Biochemist: The surface this nanobody covers spans strands, loops and helices of its target, a DUF5659 domain-containing protein from the Microgenomates group.

The target is MDKQYKTKDIFEAAWIYSQNIPLLWLEPDGRYFWFVFENKSIVEPLASQYWSQKAEGNIKQFVNSLKTLKDLIFSQKGEWRENSK

The starting binder is DVQLVESGGGLVQAGGSLRLSCAASGFTYSNDSMYWGRQAPGKGREWVSGIRLSTGVIAYAKSVKGRFTISRDNAKNTLYLQMNNLKPEDTALYYCARLRYGRRLYLYWGQGTQVTVSS

A model of the two together, with the target as the first chain:
Amino acid sequence: MDKQYKTKDIFEAAWIYSQNIPLLWLEPDGRYFWFVFENKSIVEPLASQYWSQKAEGNIKQFVNSLKTLKDLIFSQKGEWRENSK
Amino acid sequence: DVQLVESGGGLVQAGGSLRLSCAASGFTYSNDSMYWGRQAPGKGREWVSGIRLSTGVIAYAKSVKGRFTISRDNAKNTLYLQMNNLKPEDTALYYCARLRYGRRLYLYWGQGTQVTVSS
């Protein structure tokens, strides 16, 4: 999608999220999730910084972002039918 | 606080149509995303379609593109999924979900509405 960027790598997603890019939604893919972000043109340079080991930012902000995304994934892994009780 | 209640499911023959509704209560319009997902018996969850409320950005899973249409009525705070040309493989529990931005991300979902498509 021209306007969306997707990744299944939670560390890349946490980096992107820590840079104040809104998460649009989670797309399930079997037992895993794609993290979907808006504004692909803004996100692609951030993703490139991460993979080229040139990303710089607040470490606490990254760790908080990672924890937030892990908590979101964990709440989904129980599948909502199984967790309704 | 946030409640999501799906309705409009039922039994329909292949080729038929259904319109699902997701009524949201306890909140006003905000900069959230909403989506429809489904889960067939013995299968994992499948994302179907989503919309970002502030921008109107919409996306569909490949399996439903061209047959399903997501829409929203802001005045009624209701999300819709129009499902046309239904197939037996569309049989599933359909749920709506809302990803709410605040101090943290929150994900809310309803209990779902059953859609059964007979051949």
């Amino acid at each position: 999608m021209d306007k969306q960027y997707k990744t299944k790598d939670i560390f890349e997603a946490a980096w992107i999220y820590s840079q104040n890019i809104p998460l649009l939604w989670l797309e399930p893919d079997g037992r895993y999730f794609w993290f979907v972000f808006e504004n692909k043109s803004i996100v692609e340079p951030l993703a490139s910084q991460y993979w080229s080991q040139k990303a710089e930012g607040n470490i606490k902000q990254f760790v908080n972002s990672l924890k937030t995304l892990k908590d979101l994934i964990f709440s989904q892994k129980g599948e909502w039918r199984e967790n309704s009780k | 606080d946030v409640q999501l209640v799906e309705s409009g499911g039922g039994l329909v023959q292949a080729g038929g149509s259904l319109r699902l509704s997701c009524a949201a209560s306890g909140f006003t319009y905000s900069n959230d995303s909403m989506y429809w997902g489904r889960q067939a018996p013995g299968k994992g969850r499948e994302w179907v379609s989503g919309i970002r409320l502030s921008t109107g950005v919409i996306a569909y899973a490949k399996s439903v593109k061209g047959r399903f249409t997501i829409s929203r009525d802001n005045a009624k705070n209701t999300l819709y999924l129009q499902m046309n040309n239904l197939k037996p493989e569309d049989t599933a529990l359909y749920y709506c979900a809302r990803l709410r931005y605040g101090r943290r991300l929150y994900l809310y979902w309803g209990q779902g509405t059953q859609v059964t498509v007979s051949s």

Structural biologist: Every structure and binding effect here is computed, not measured. Numbering runs sequentially along each chain, without an antibody scheme. Each binder mutant is compared with the parent sequence, the best design so far.

Biochemist: Is V57Y an upgrade or a downgrade for binding?

Structural biologist: A predicted upgrade, and it becomes the parent sequence. In CDR2, Val57 only grazes target Gln4, whereas tyrosine lies against target Lys3, Leu24, Trp25 and Glu38. The ring probably covers strand surface that valine cannot reach.

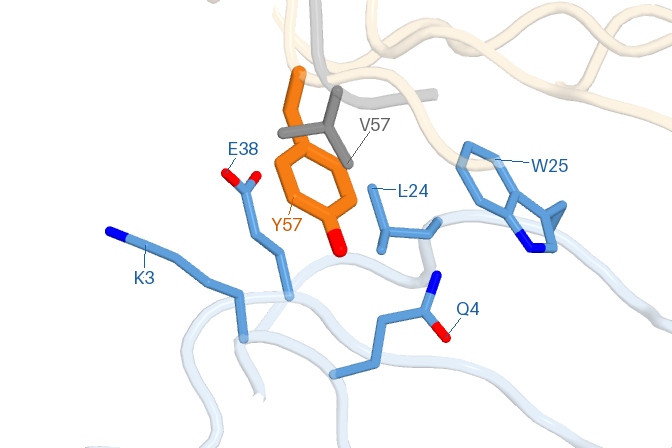
V57Y, old side chain gray and new orange, with target Lys3, Gln4, Leu24, Trp25 and Glu38 in blue. These views use one predicted model apiece and draw its polar contacts as dashes; some don't hold up in repeat predictions, and the text doesn't count them.

Biochemist: Is the binder worse after Y57R with Y101F?

Structural biologist: Yes, far worse in prediction, with no reliable placement. Arginine replaces the ring just gained, while phenylalanine removes the hydroxyl from CDR3's Tyr101, a residue that hydrogen-bonds to the target's Leu23 backbone. Either could be responsible.

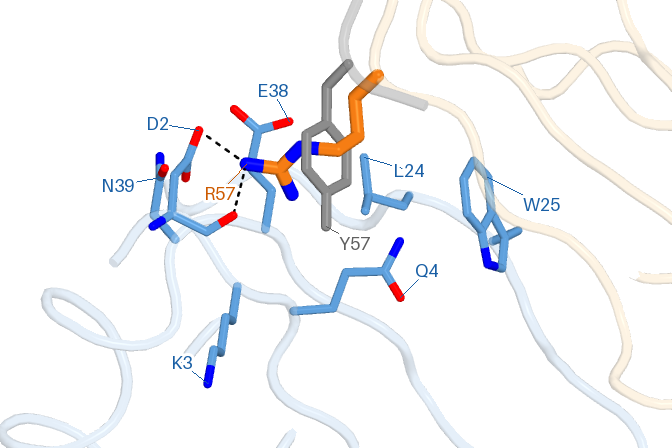
Y57R with target Lys3, Leu24, Trp25 and Glu38.

Biochemist: Should N31D with R52G keep, gain or lose binding?

Structural biologist: It is likely to lose binding. Binder position 31 leaves target Pro22. Glycine gives up Arg52's salt bridge to target Glu38 and hydrogen bonds to the target's Pro22 and Leu23 backbone. New contacts elsewhere apparently fail to compensate.

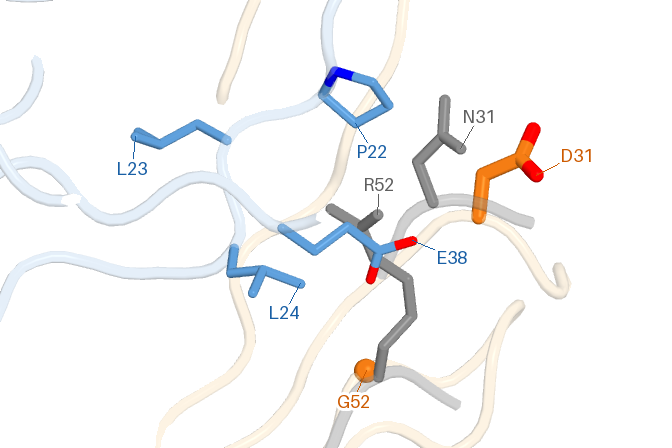
R52G and N31D with target Pro22, Leu23, Leu24 and Glu38.

Biochemist: Would you expect G50V to help engagement?

Structural biologist: No, it should hinder it. Gly50 in CDR2 skims target Trp25. Valine reaches target Leu24, but binder Tyr57 and Ala59 both lose their packing on Trp25, suggesting that added bulk disturbs the neighbours.

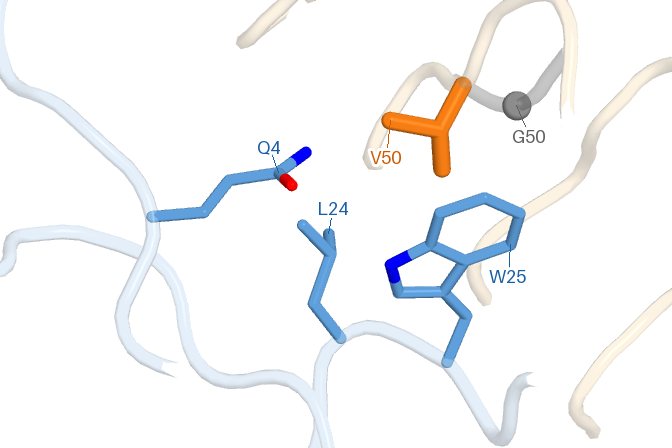
G50V with target Gln4, Leu24 and Trp25.

Biochemist: Is binding increased, decreased or unchanged by L105I with Y108W?

Structural biologist: Decreased, as modelled. Binder Ile105 keeps leucine's contacts with target Tyr17, Thr68 and Leu72, and neither residue at 108 holds the target steadily. Contacts shift elsewhere, including a lost bond from binder Arg52 to the target's Leu23 backbone, but the cause is unclear.

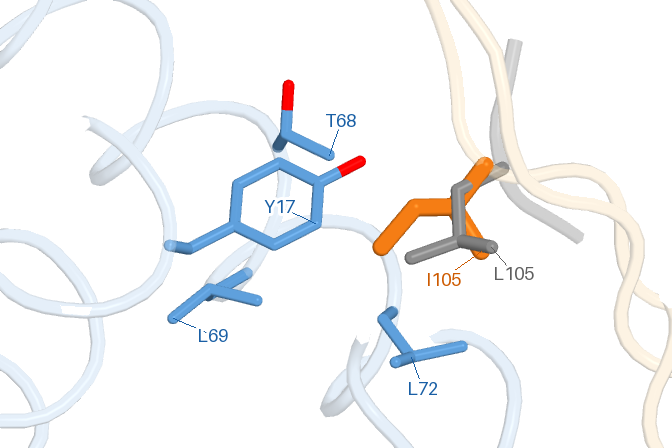
L105I with target Tyr17, Thr68, Leu69 and Leu72.

Biochemist: Does G50M with L107V bind more poorly than the parent sequence?

Structural biologist: Yes, much more poorly by prediction, and no dependable complex emerges. Methionine may crowd target Trp25, while valine may fall short of target Gln76, where binder Leu107 rests.

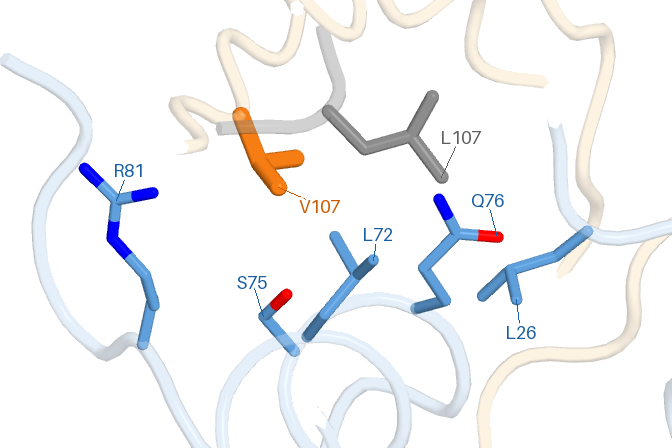
L107V with target Leu26, Leu72 and Gln76.

Biochemist: Is Y57I with Y106M an upgrade or a downgrade?

Structural biologist: A computed downgrade. Of Tyr57's four target partners, isoleucine retains only Glu38, which fits a preference for a broad ring. Binder position 106 also loses its faint touch on target Leu72, so the blame may be shared.

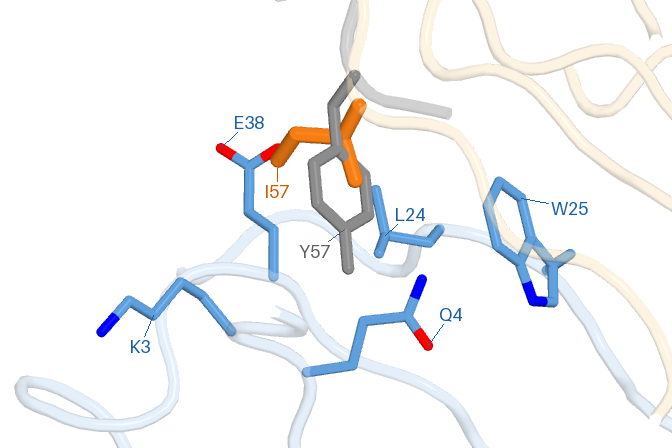
Y57I with target Lys3, Leu24, Trp25 and Glu38.

Biochemist: Does R52E make a worse binder?

Structural biologist: Yes, it is predicted to be far worse, without a credible pose. Binder Arg52 pairs with target Glu38 and bonds to the loop backbone. Losing those links and bringing two acids together may be too costly in this sequence.

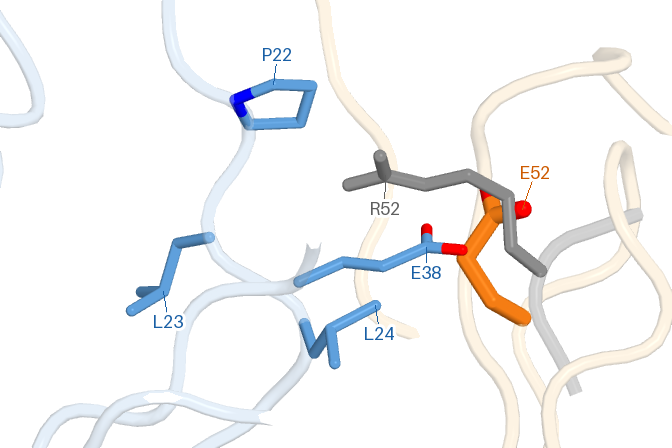
R52E with target Pro22, Leu23, Leu24 and Glu38.

Biochemist: Is Y57D with L105Y expected to keep, gain or lose binding?

Structural biologist: Likely to lose a great deal, leaving the placement uncertain. Aspartate trades the binder's ring for a charge near target Glu38, and tyrosine may be too large for Leu105's site on the target helices.

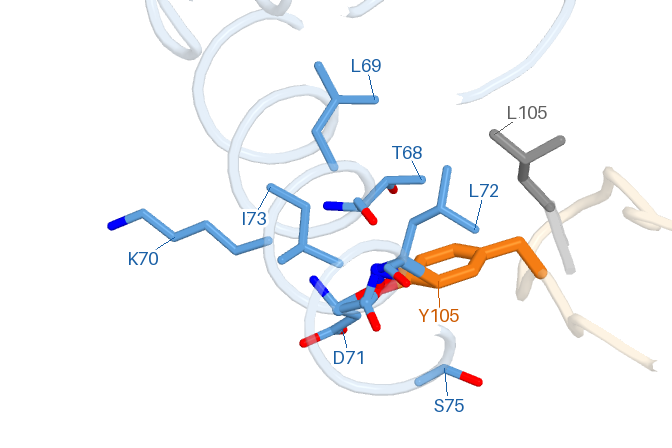
L105Y with target Thr68, Leu69 and Leu72.

Biochemist: Would L99V help the binder engage?

Structural biologist: No, it should hinder it severely. Leu99 in CDR3 sits against target Leu23 and Leu72, and the mutant has no trustworthy pose. Shorter, beta-branched valine perhaps cannot bridge loop and helix.

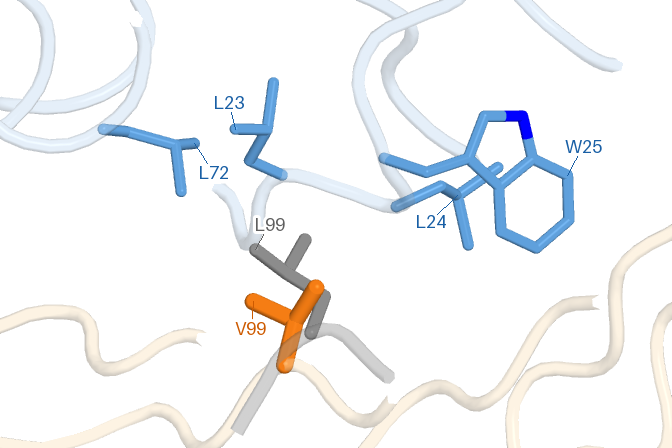
L99V with target Leu23, Leu24, Trp25 and Leu72.

Biochemist: How do you classify binding after G50W?

Structural biologist: Sharply decreased in the prediction, with no settled arrangement. As with valine, the inference is that binder Gly50 leaves little room for a side chain beside target Trp25.

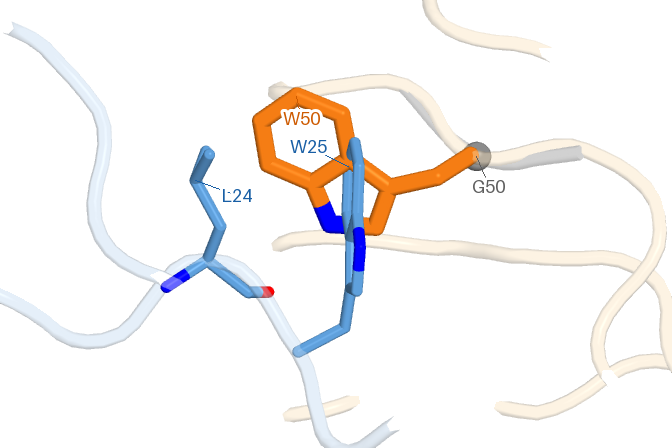
G50W overlaid on the parent's pose, with target Leu24 and Trp25.

Biochemist: Does S33T with L107Y bind more poorly than the parent sequence?

Structural biologist: No, it is predicted to bind more strongly, and both substitutions carry forward. In CDR1, Thr33 keeps serine's hydrogen bond to the target's Leu24 backbone and adds packing on target Leu24 and Trp25. In CDR3, Tyr107 keeps leucine's contact with target Gln76, adds target Leu26 and Leu72, and bonds to the Leu26 backbone. Both plausibly fill space, so neither gets sole credit.

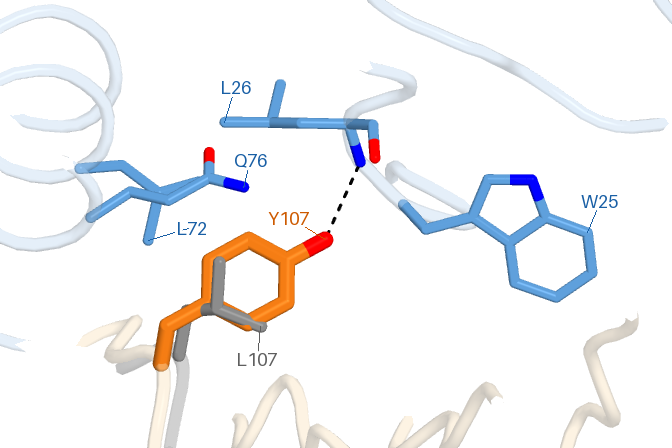
L107Y with target Trp25, Leu26, Leu72 and Gln76.

Biochemist: On this new parent sequence, is R52E an upgrade or a downgrade?

Structural biologist: A large predicted downgrade, again without reliable docking. The added packing apparently cannot offset losing arginine's links to target Glu38 and the Leu23 backbone.

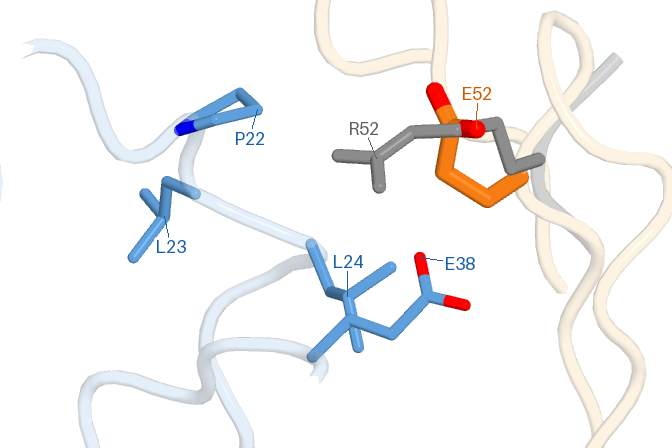
R52E overlaid on the parent's pose, with target Pro22, Leu23, Leu24 and Glu38.

Biochemist: Is the binder worse after I51Y with Y101W?

Structural biologist: Yes, far worse as computed. Binder position 51 only brushes target Trp25 either way. Trp101 still lies on target Tyr17 and Pro22, but exchanges the Leu23 backbone bond for one to Tyr17. That hardly explains so large a drop.

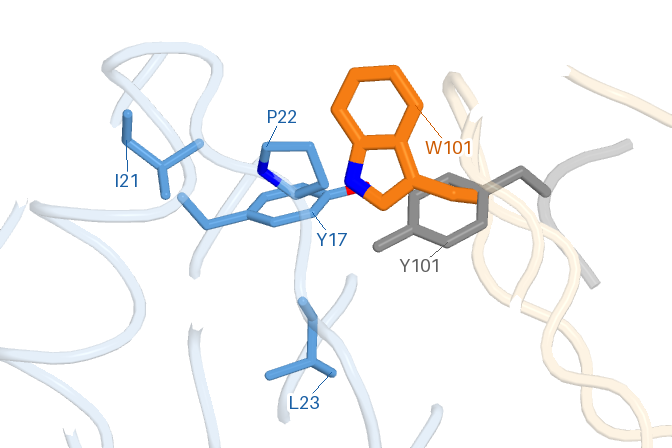
Y101W with target Tyr17, Ile21, Pro22 and Leu23.

Biochemist: Should S54D keep, gain or lose binding?

Structural biologist: It is likely to lose binding. Neither side chain at this CDR2 position makes lasting target contact, but binder Asn31 and Arg52 stop packing against target Pro22, so the effect may be indirect.

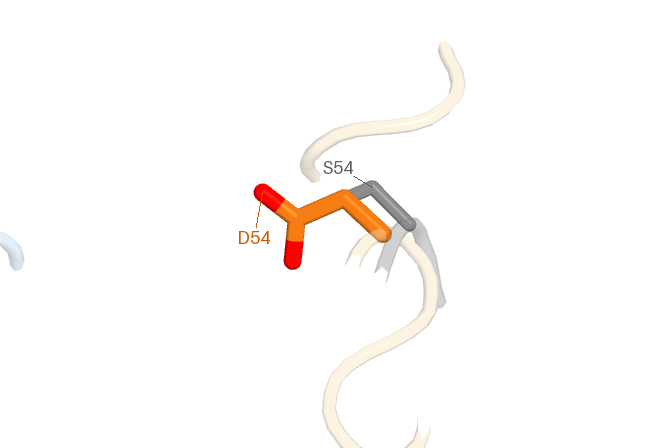
S54D, with no target residue close enough to draw.

Biochemist: Would you expect Y101R with Y106F to help?

Structural biologist: No, it should hinder engagement. Binder Arg101 retains target Pro22 and the Leu23 backbone bond but loses target Tyr17. In this parent sequence, Tyr106 contacts target Ser75 and hydrogen-bonds to target Glu79; phenylalanine, lacking the hydroxyl, does neither. Either loss could matter.

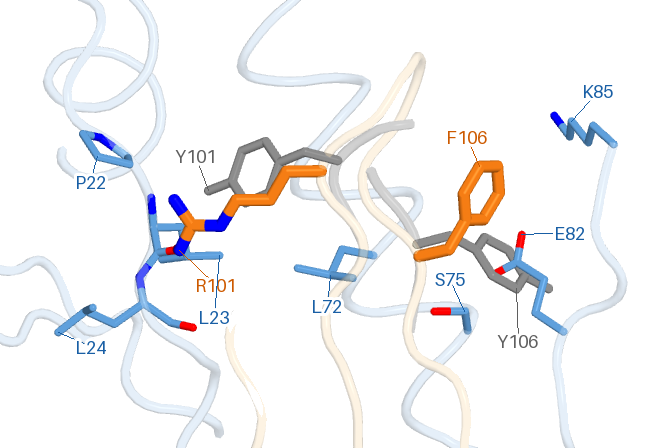
Y101R and Y106F with target Pro22, Leu23, Leu72 and Ser75.

Biochemist: Is binding increased, decreased or unchanged by A59I with L105K?

Structural biologist: Greatly decreased, by prediction, with no convincing pose. Isoleucine may crowd target Trp25, where binder Ala59 fits, and lysine would bring charge into Leu105's largely nonpolar site.

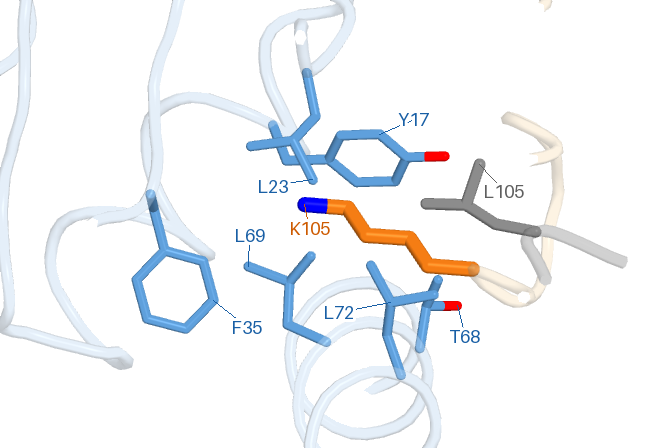
L105K overlaid on the parent's pose, with target Tyr17, Thr68 and Leu72.

Biochemist: Does G50F with L99M bind more poorly?

Structural biologist: Yes, far weaker binding is expected, and the pose is unresolved. Phenylalanine adds bulk near target Trp25, while flexible methionine may not reproduce leucine's fit against target Leu23 and Leu72.

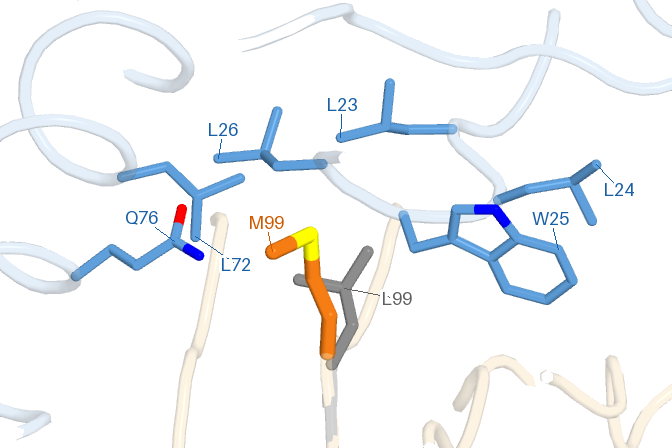
L99M overlaid on the parent's pose, with target Leu23, Trp25 and Leu72.

Biochemist: Is R52E with Y101R an upgrade or a downgrade?

Structural biologist: A predicted upgrade, and both are kept. Binder Glu52 still touches target Leu24, but loses its backbone bond and salt bridge and sits near the like charge of target Glu38. Binder Arg101 keeps only the bond to the target's Leu23 backbone. Meanwhile, binder Tyr57 leaves Glu38 for target Lys3 and Gln4, hydrogen-bonding to the latter. Since R52E alone fares badly on the same parent, its effect evidently depends on Arg101. The opposite charges may compensate, but the contacts do not establish why.

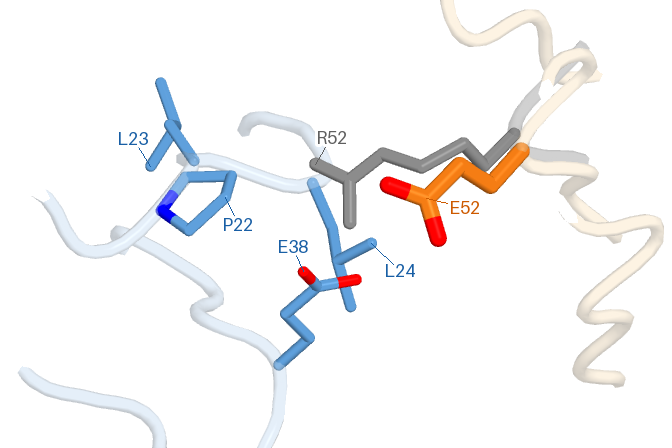
R52E with target Pro22, Leu23, Leu24 and Glu38.

Biochemist: Which design is best overall?

Structural biologist: That mutant, carrying S33T, R52E, V57Y, Y101R and L107Y. It has a confidently modelled interface and far better predicted binding than the start.

Its sequence is DVQLVESGGGLVQAGGSLRLSCAASGFTYSNDTMYWGRQAPGKGREWVSGIELSTGYIAYAKSVKGRFTISRDNAKNTLYLQMNNLKPEDTALYYCARLRRGRRLYYYWGQGTQVTVSS

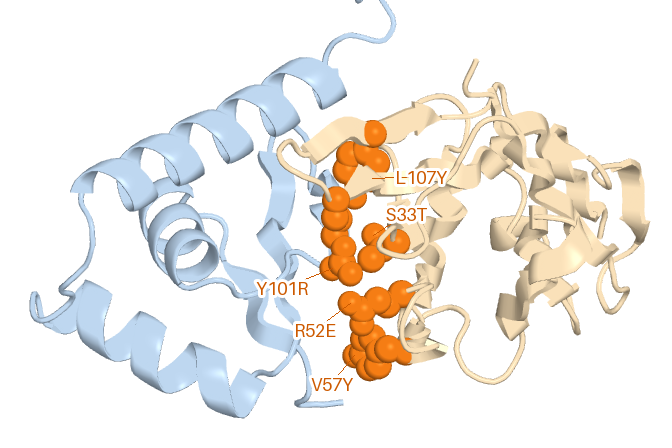
The final complex, target pale blue and binder pale orange, with side chains changed from the start as orange spheres.

Biochemist: What does this target want from a binder?

Structural biologist: The predictions favor close packing around target Leu24 and Trp25, using tyrosine at binder position 57, threonine at 33, alanine at 59 and framework Trp47. Against the helical surface around target Leu72, they favor leucines at 99 and 105 and tyrosine at 107. Binder positions 33, 101 and 107 supply hydrogen bonds to the target backbone, though several of these preferences rest on paired substitutions.

Binder positions 52 and 101 are best chosen together: arginine with tyrosine or, better, glutamate with arginine. The predictions argue against Glu52 alongside Tyr101, bulk at 50, shortening Leu99 and aspartate at 54, and, less certainly, against replacing Tyr57 or Leu105.